Client: The target is the 5'-3' exonuclease domain of flap endonuclease Xni from Shewanella baltica. What chemical problem does the site pose?

Consultant: It combines nonpolar helix and loop surfaces, exposed backbone and charges of both signs. A binder has to cover the greasy parts without stranding polar groups away from water. Every structure and binding verdict here comes from computation, not experiment.

Client: The target sequence is: ERSQFLDLMALAGDSGNKIPGIAGIGPKSAAELLKTFRSLPTLFSSLSNLGAKQAKKLAEGKEMARLSYKLAQLQTDLPLNINLKDFRVIDSL

The starting 66-residue minibinder is: GLPEYAVPPRREGRRWVLYRREPGRRPIAIAISPRGDSPEMEALVFLVAELFTELAQERARRRAAQ

Structure prediction before any mutation:
């Protein structure tokens, strides 16, 4: 599903398409979080239900997740023959 | 459009170069677009530059906080 896909990209990222996600949150962790909380708004409003370490990662990474979501949206709106991966990184972002 | 703090992408030949701001110094080139000079490609490049600029700002903020 599109919305769940975007939430997944926001958390886990997609390094091939320059979408960073939250440091320390991989695809498996992101999928488990979304299974439990269903959406990013619910997840970020429910951090007290998580272990302290994971809650800290998510809280500190909230803005990165927001930006990653926007990048994922942009990627889904690109013409079929253009991807964010086609932007060649020259220096660290 | 671009945030006021962003450096506008510049066309270099058939590609666009995206930059990040460097106070007191020349902007630093951070990425090169796919080939294209259409209005559609220009619009895309500016959207990507906006998001890459926000990413760079957030990464800098986090680095300063550590």
């Amino acid at each position: 599903e599109r919305s769940q896909f975007l939430d997944l990209m926001a958390l886990a990222g997609d390094s091939g398409n320059k979408i960073p996600g939250i440091a320390g949150i991989g695809p498996k962790s992101a999928a488990e979080l979304l299974k439990t909380f269903r959406s990013l708004p619910t997840l970020f409003s429910s951090l007290s239900n998580l272990g302290a370490k994971q809650a800290k990662k998510l809280a500190e990474g909230k803005e990165m997740a927001r930006l990653s979501y926007k990048l994922a949206q942009l990627q889904t709106d690109l013409p079929l023959n253009i991807n964010l991966k086609d932007f060649r990184v020259i220096d660290s972002l | 459009g671009l945030p006021e703090y962003a450096v506008p992408p510049r066309r270099e030949g058939r590609r666009w170069v995206l930059y990040r701001r460097e106070p007191g110094r020349r902007p630093i080139a951070i990425a090169i677009s796919p080939r294209g000079d259409s209005p559609e490609m220009e619009a895309l490049v500016f959207l990507v530059a906006e998001l890459f600029t926000e990413l760079a700002q957030e990464r800098a903020r986090r680095r300063a906080a550590q």

How do they meet?

Consultant: The binder's helix lies across target Met64, Leu67, Leu71, Leu74 and Phe87, while its third strand pairs with the target backbone from Arg88 to Asp91. Each trial mutates the parent, meaning the best binder so far.

Client: The first trial is Arg20→Met, in the binder's second strand.

Consultant: The predicted effect is strongly negative. Arg20 only grazes target Asp91 and Ser92, yet with methionine no reliable pose emerges. Such sparse contacts don't explain the loss.

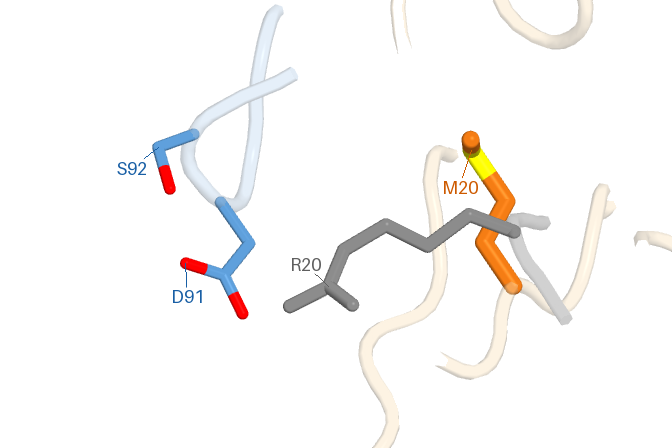
Arg20→Met overlaid on the parent's pose near target Asp91 and Ser92, with the old side chain gray, the new orange and target residues blue. Each close-up shows one of several predicted models, with close polar atoms joined by dashes; the text goes by what most predictions agree on, which may be fewer bonds.

Client: What about Pro34→Tyr in a loop, with Ala56→Asn in the helix?

Consultant: Expect a much weaker binder. Pro34 rests on target Asp86 and Phe87, Ala56 hardly reaches target Leu93, and the variant cannot be placed confidently. Proline's rigidity may shape the loop, but either mutation could be responsible.

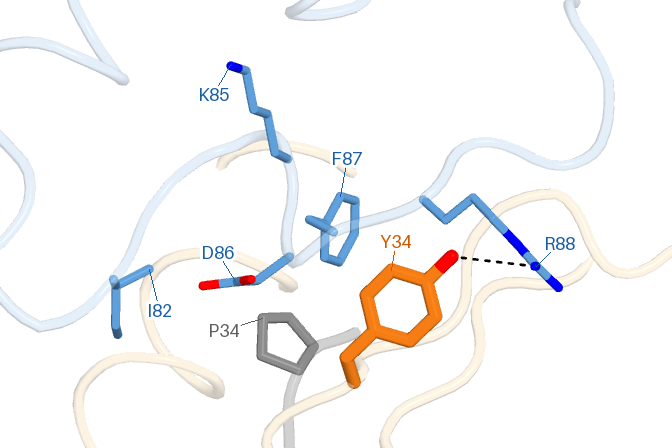
Pro34→Tyr beside target Asp86 and Phe87.

Client: And Arg20→Ser?

Consultant: The predicted effect is negative, and the pose is uncertain. Small, polar serine shares methionine's lack of charge, so arginine's charge near target Asp91 may matter.

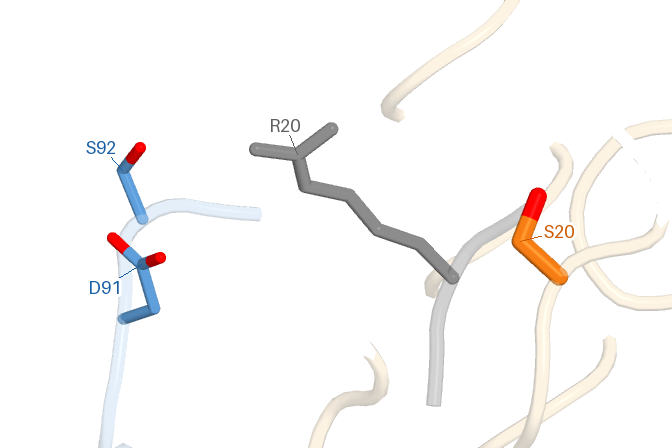
Arg20→Ser overlaid on the parent's pose near target Asp91 and Ser92.

Client: Next come Ile32→Glu in the third strand, and Leu44→Phe and Ala56→Ser in the helix.

Consultant: This is expected to be a stronger binder, and it becomes the parent. Glu32 keeps the backbone hydrogen bond to target Arg88 and adds a salt bridge to it, giving up contact with Ile90. Phe44 retains leucine's nonpolar partners and also reaches target Leu84, while Ser56 still just brushes Leu93. Complementary charge and fuller packing are both plausible causes, though neither is isolated.

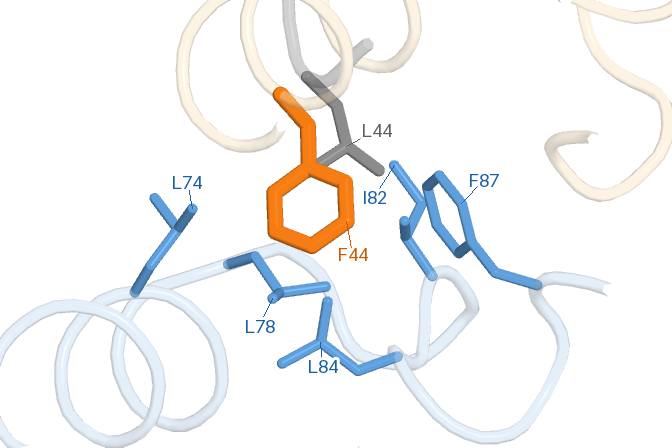
Leu44→Phe among target Leu74, Leu78, Ile82, Leu84 and Phe87.

Client: How do Ile30→Glu, Phe44→Gln and Leu51→Gln fare together?

Consultant: Their predicted effect is sharply negative, leaving no dependable pose. In the parent, Ile30 touches target Asp91 and Leu93, Phe44 covers the patch around Leu78, and Leu51 meets Lys70 and Leu71. Polar replacements are probably costly to bury there, and Glu30 could repel Asp91.

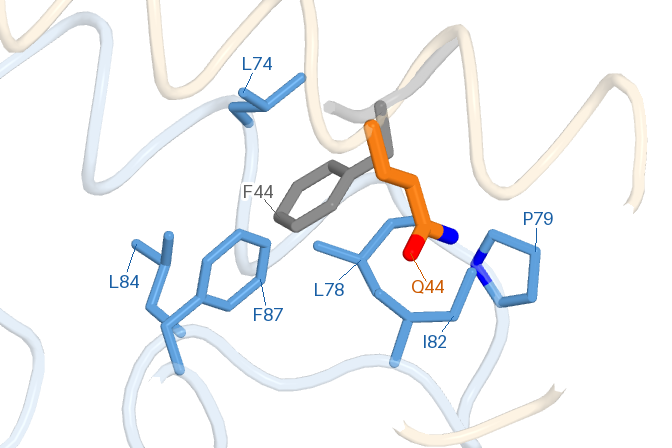
Phe44→Gln overlaid on the parent's pose near target Leu74, Leu78 and Phe87.

Client: Take Ser33→Leu in the loop, with Arg59→Glu in the helix.

Consultant: The pair is expected to make a far weaker binder. Leu33 sits against target Phe87 as serine does, but Glu59 nearly loses arginine's contact with Met64. The binder's Arg20 also lets go of target Ser92 and Leu93. New helix contacts with target Pro79 and Leu74 apparently don't compensate.

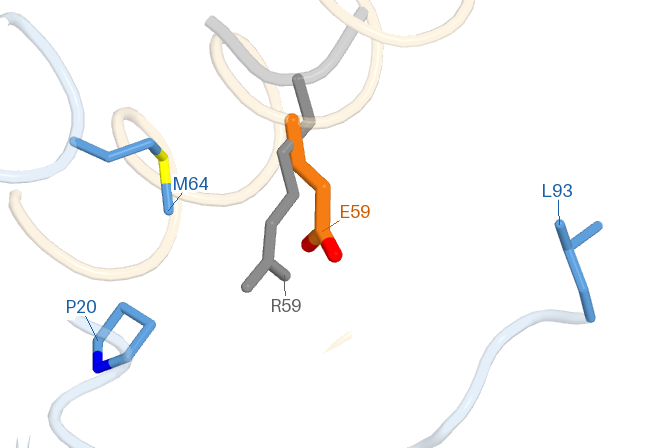
Arg59→Glu near target Pro20, Met64 and Leu93.

Client: What does Arg20→Leu do?

Consultant: It has a large negative predicted effect. In this parent, Arg20 forms a salt bridge with target Asp91, hydrogen-bonds to the Ser92 backbone and leans on Leu93. Leucine can make neither polar interaction and holds no lasting contact, which again suggests that arginine's charged tip is useful.

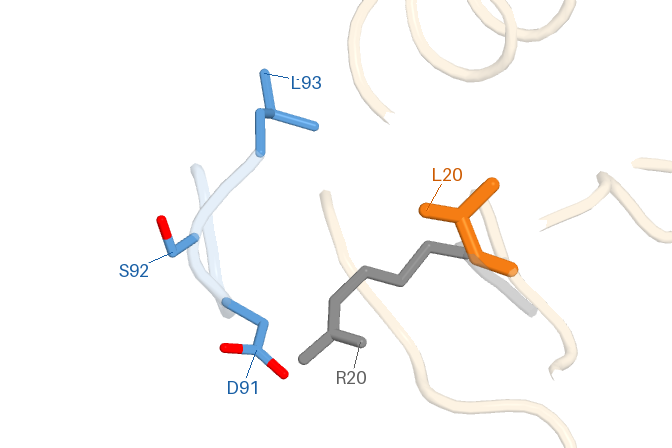
Arg20→Leu near target Asp91, Ser92 and Leu93.

Client: And Glu58→Ala, in the helix?

Consultant: A weaker binder is expected. Glu58 lies against target Glu63 and Met64, whereas alanine reaches only Glu63. The binder's Arg61 gains a salt bridge to Glu63, but its Phe52 loses target Lys18. The lost packing may outweigh the friendlier charges.

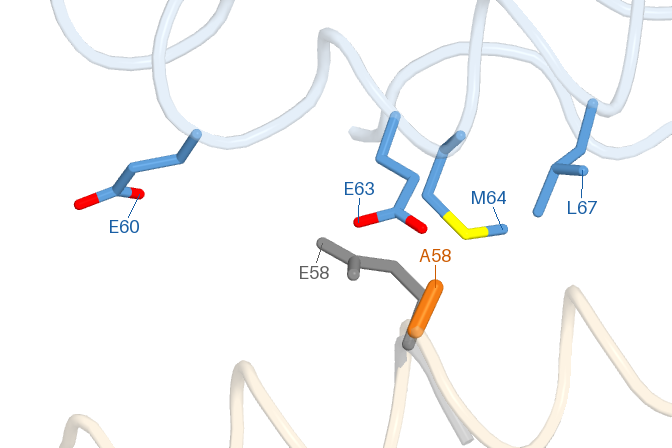
Glu58→Ala near target Glu63 and Met64.

Client: What happens with Ser33→Tyr?

Consultant: The predicted effect is heavily negative. Tyrosine keeps serine's contact with target Phe87 and adds hydrogen bonds to Asp86 and the Asn83 backbone. However, the binder's Pro34 loses Phe87, and its Arg20 loses Ser92 and Leu93. As with leucine here, extra bulk may unsettle the fit elsewhere.

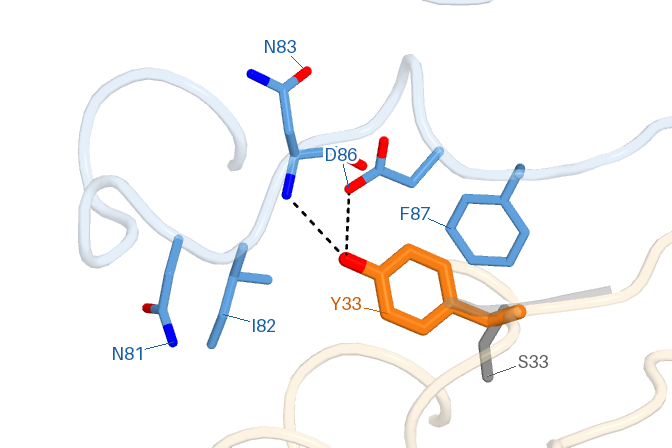
Ser33→Tyr near target Asn83, Asp86 and Phe87.

Client: Now Val48→Ile, in the helix.

Consultant: The predicted effect is positive, so Ile48 is carried forward. Valine touches target Leu84 in the parent, while isoleucine also reaches Leu74, Leu78 and Phe87. The binder's Phe44 shifts from Leu74 and Leu84 toward Pro79. One extra carbon seems to fill this nonpolar hollow better.

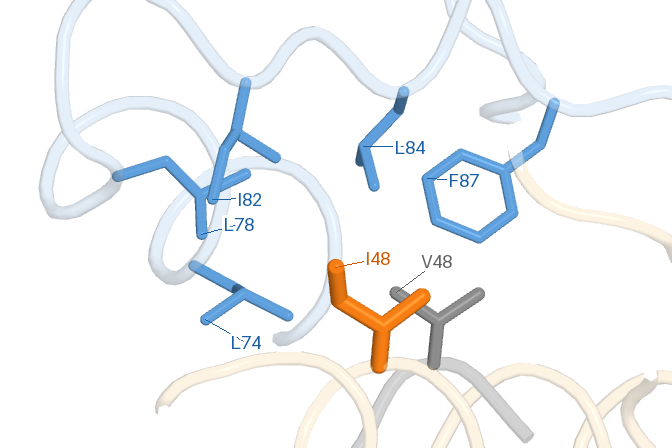
Val48→Ile among target Leu74, Leu78, Leu84 and Phe87.

Client: What of Ile30→Phe, Phe44→Leu and Leu51→Ile?

Consultant: That combination is expected to be a much weaker binder. Phe30 adds contacts with target Asp91 and Leu93, Leu44 trades Pro79 for Leu74 and Phe87, and Ile51 loses Leu74. The binder's Glu40 and Met41 also lose contacts. All three positions stay hydrophobic, so shape may matter, but the contacts single out no cause.

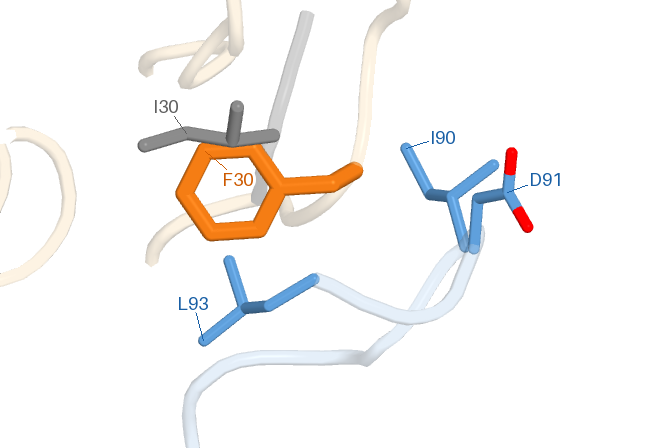
Ile30→Phe near target Ile90, Asp91 and Leu93.

Client: Consider Ala29→Gly in the third strand, Ser38→Ala in the loop and Leu55→Met in the helix.

Consultant: The predicted effect is strongly negative, with no trustworthy pose. Ala29 and Ser38 scarcely meet the target, but Leu55 nestles against its Pro20, Met64 and Leu67. Glycine could loosen the strand, or flexible methionine could fit less snugly.

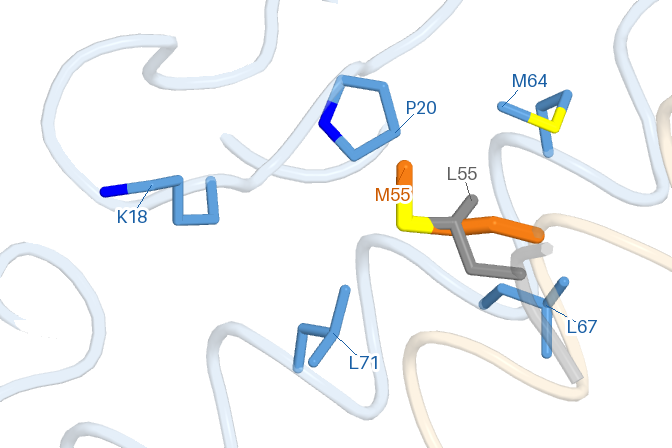
Leu55→Met overlaid on the parent's pose near target Pro20, Met64 and Leu67.

Client: And Ala31→Val, in the third strand?

Consultant: A far weaker binder is expected. Ala31 only skims target Arg88, Val89 and Ile90, and the variant has no settled pose. Valine normally suits strands, and the contacts leave this result unexplained.

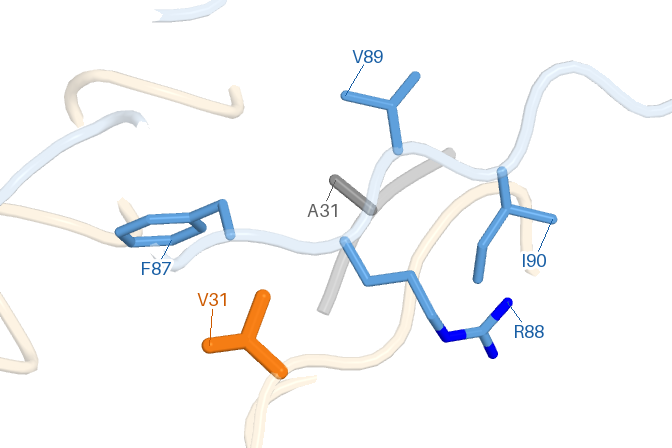
Ala31→Val overlaid on the parent's pose near target Arg88, Val89 and Ile90.

Client: How about Glu32→Ile with Ile48→Tyr?

Consultant: Here the predicted effect is large and negative. Ile32 keeps the backbone pairing with target Arg88 but forfeits the salt bridge. Tyr48 holds Leu74 and Leu84 while losing Leu78 and Phe87, perhaps because its ring fits the hollow poorly. Either loss could contribute.

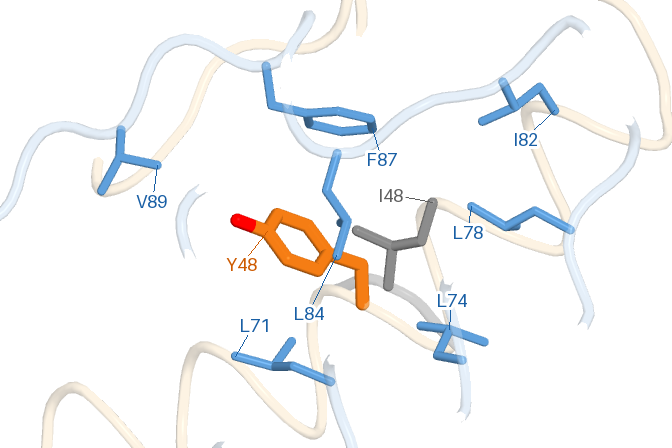
Ile48→Tyr near target Leu74, Leu78, Leu84 and Phe87.

Client: What follows from Glu32→Asp, Phe44→Met and Ile48→Gln?

Consultant: They are expected to give a much weaker binder, and no convincing pose is found. Aspartate has less reach toward target Arg88, methionine lacks the ring that covers Leu78, Pro79 and Ile82, and glutamine puts an amide where isoleucine meets nonpolar residues. Their effects can't be separated.

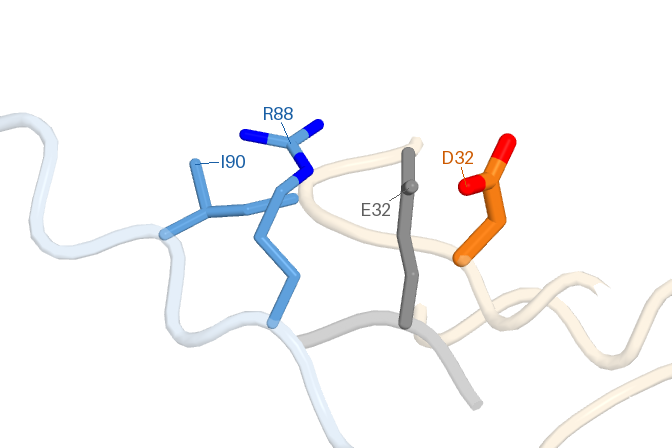
Glu32→Asp overlaid on the parent's pose near target Arg88 and Ile90.

Client: And Ala31→Val with Ser38→His?

Consultant: The predicted effect is positive, and both mutations enter the parent. Val31 now packs against target Val89. His38 rests on target Pro79, where serine merely brushes Asn81. Since Val31 alone sets the same parent back, histidine appears to make the difference, perhaps by anchoring the loop. Its effect without valine is unknown.

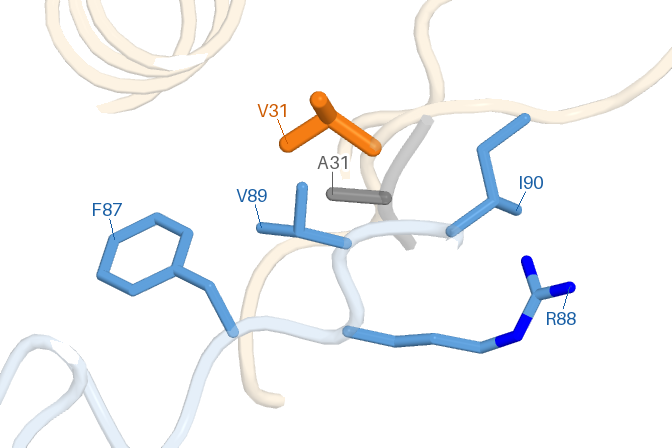
Ala31→Val near target Arg88, Val89 and Ile90.

Client: What about Arg20→Leu with Val31→Asp?

Consultant: Expect a far weaker binder, with no reliable placement. Arg20 makes only glancing contact in this parent, though every earlier replacement is unfavorable. Aspartate would put a charge where valine meets target Val89, probably at a cost in hydration.

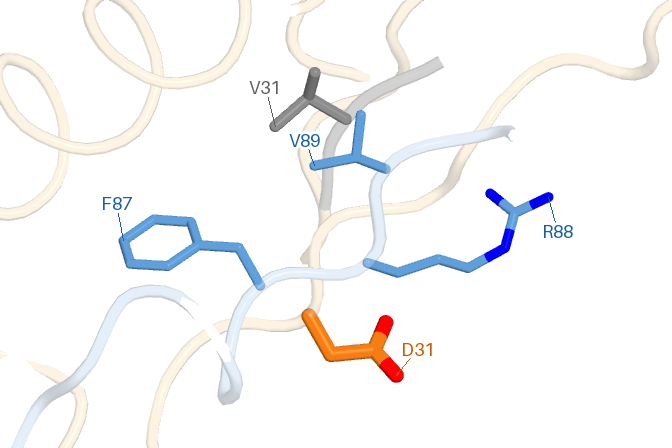
Val31→Asp overlaid on the parent's pose near target Phe87, Arg88 and Val89.

Client: Which design is best overall?

Consultant: The one combining Ala31→Val, Ile32→Glu, Ser38→His, Leu44→Phe, Val48→Ile and Ala56→Ser. It is expected to be a much stronger binder than the start, and its modelled interface is confident. Its sequence is: GLPEYAVPPRREGRRWVLYRREPGRRPIAIVESPRGDHPEMEAFVFLIAELFTELSQERARRRAAQ

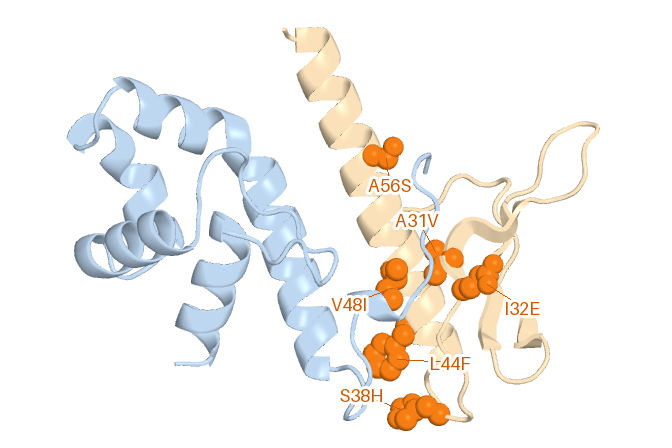
The final complex, with the target pale blue, the binder pale orange and side chains that differ from the start as orange spheres.

Client: So what does this target want from a binder?

Consultant: The predictions favor a closely fitted nonpolar helix face. Ile48 against target Leu74, Leu84 and Phe87 has the clearest support. Around it, the binder's Phe44 covers target Leu78 and Pro79, its Leu51 and Phe52 meet Leu71, and its Leu55 and Glu58 lie on Met64.

They also favor a strand paired with the target backbone, with hydrophobic Ile30 against target Ile90 and Leu93, and acidic Glu32 facing Arg88. The binder's Val31 is favored only alongside His38, and its loop keeps small Ser33 and rigid Pro34 on target Phe87.

They argue against replacing the binder's Arg20, even where its contacts look sparse, enlarging Ser33 or trimming Glu58 to alanine. Polar side chains at binder positions 30, 31, 44, 48 and 51 also look risky, though that evidence comes only from combined mutations.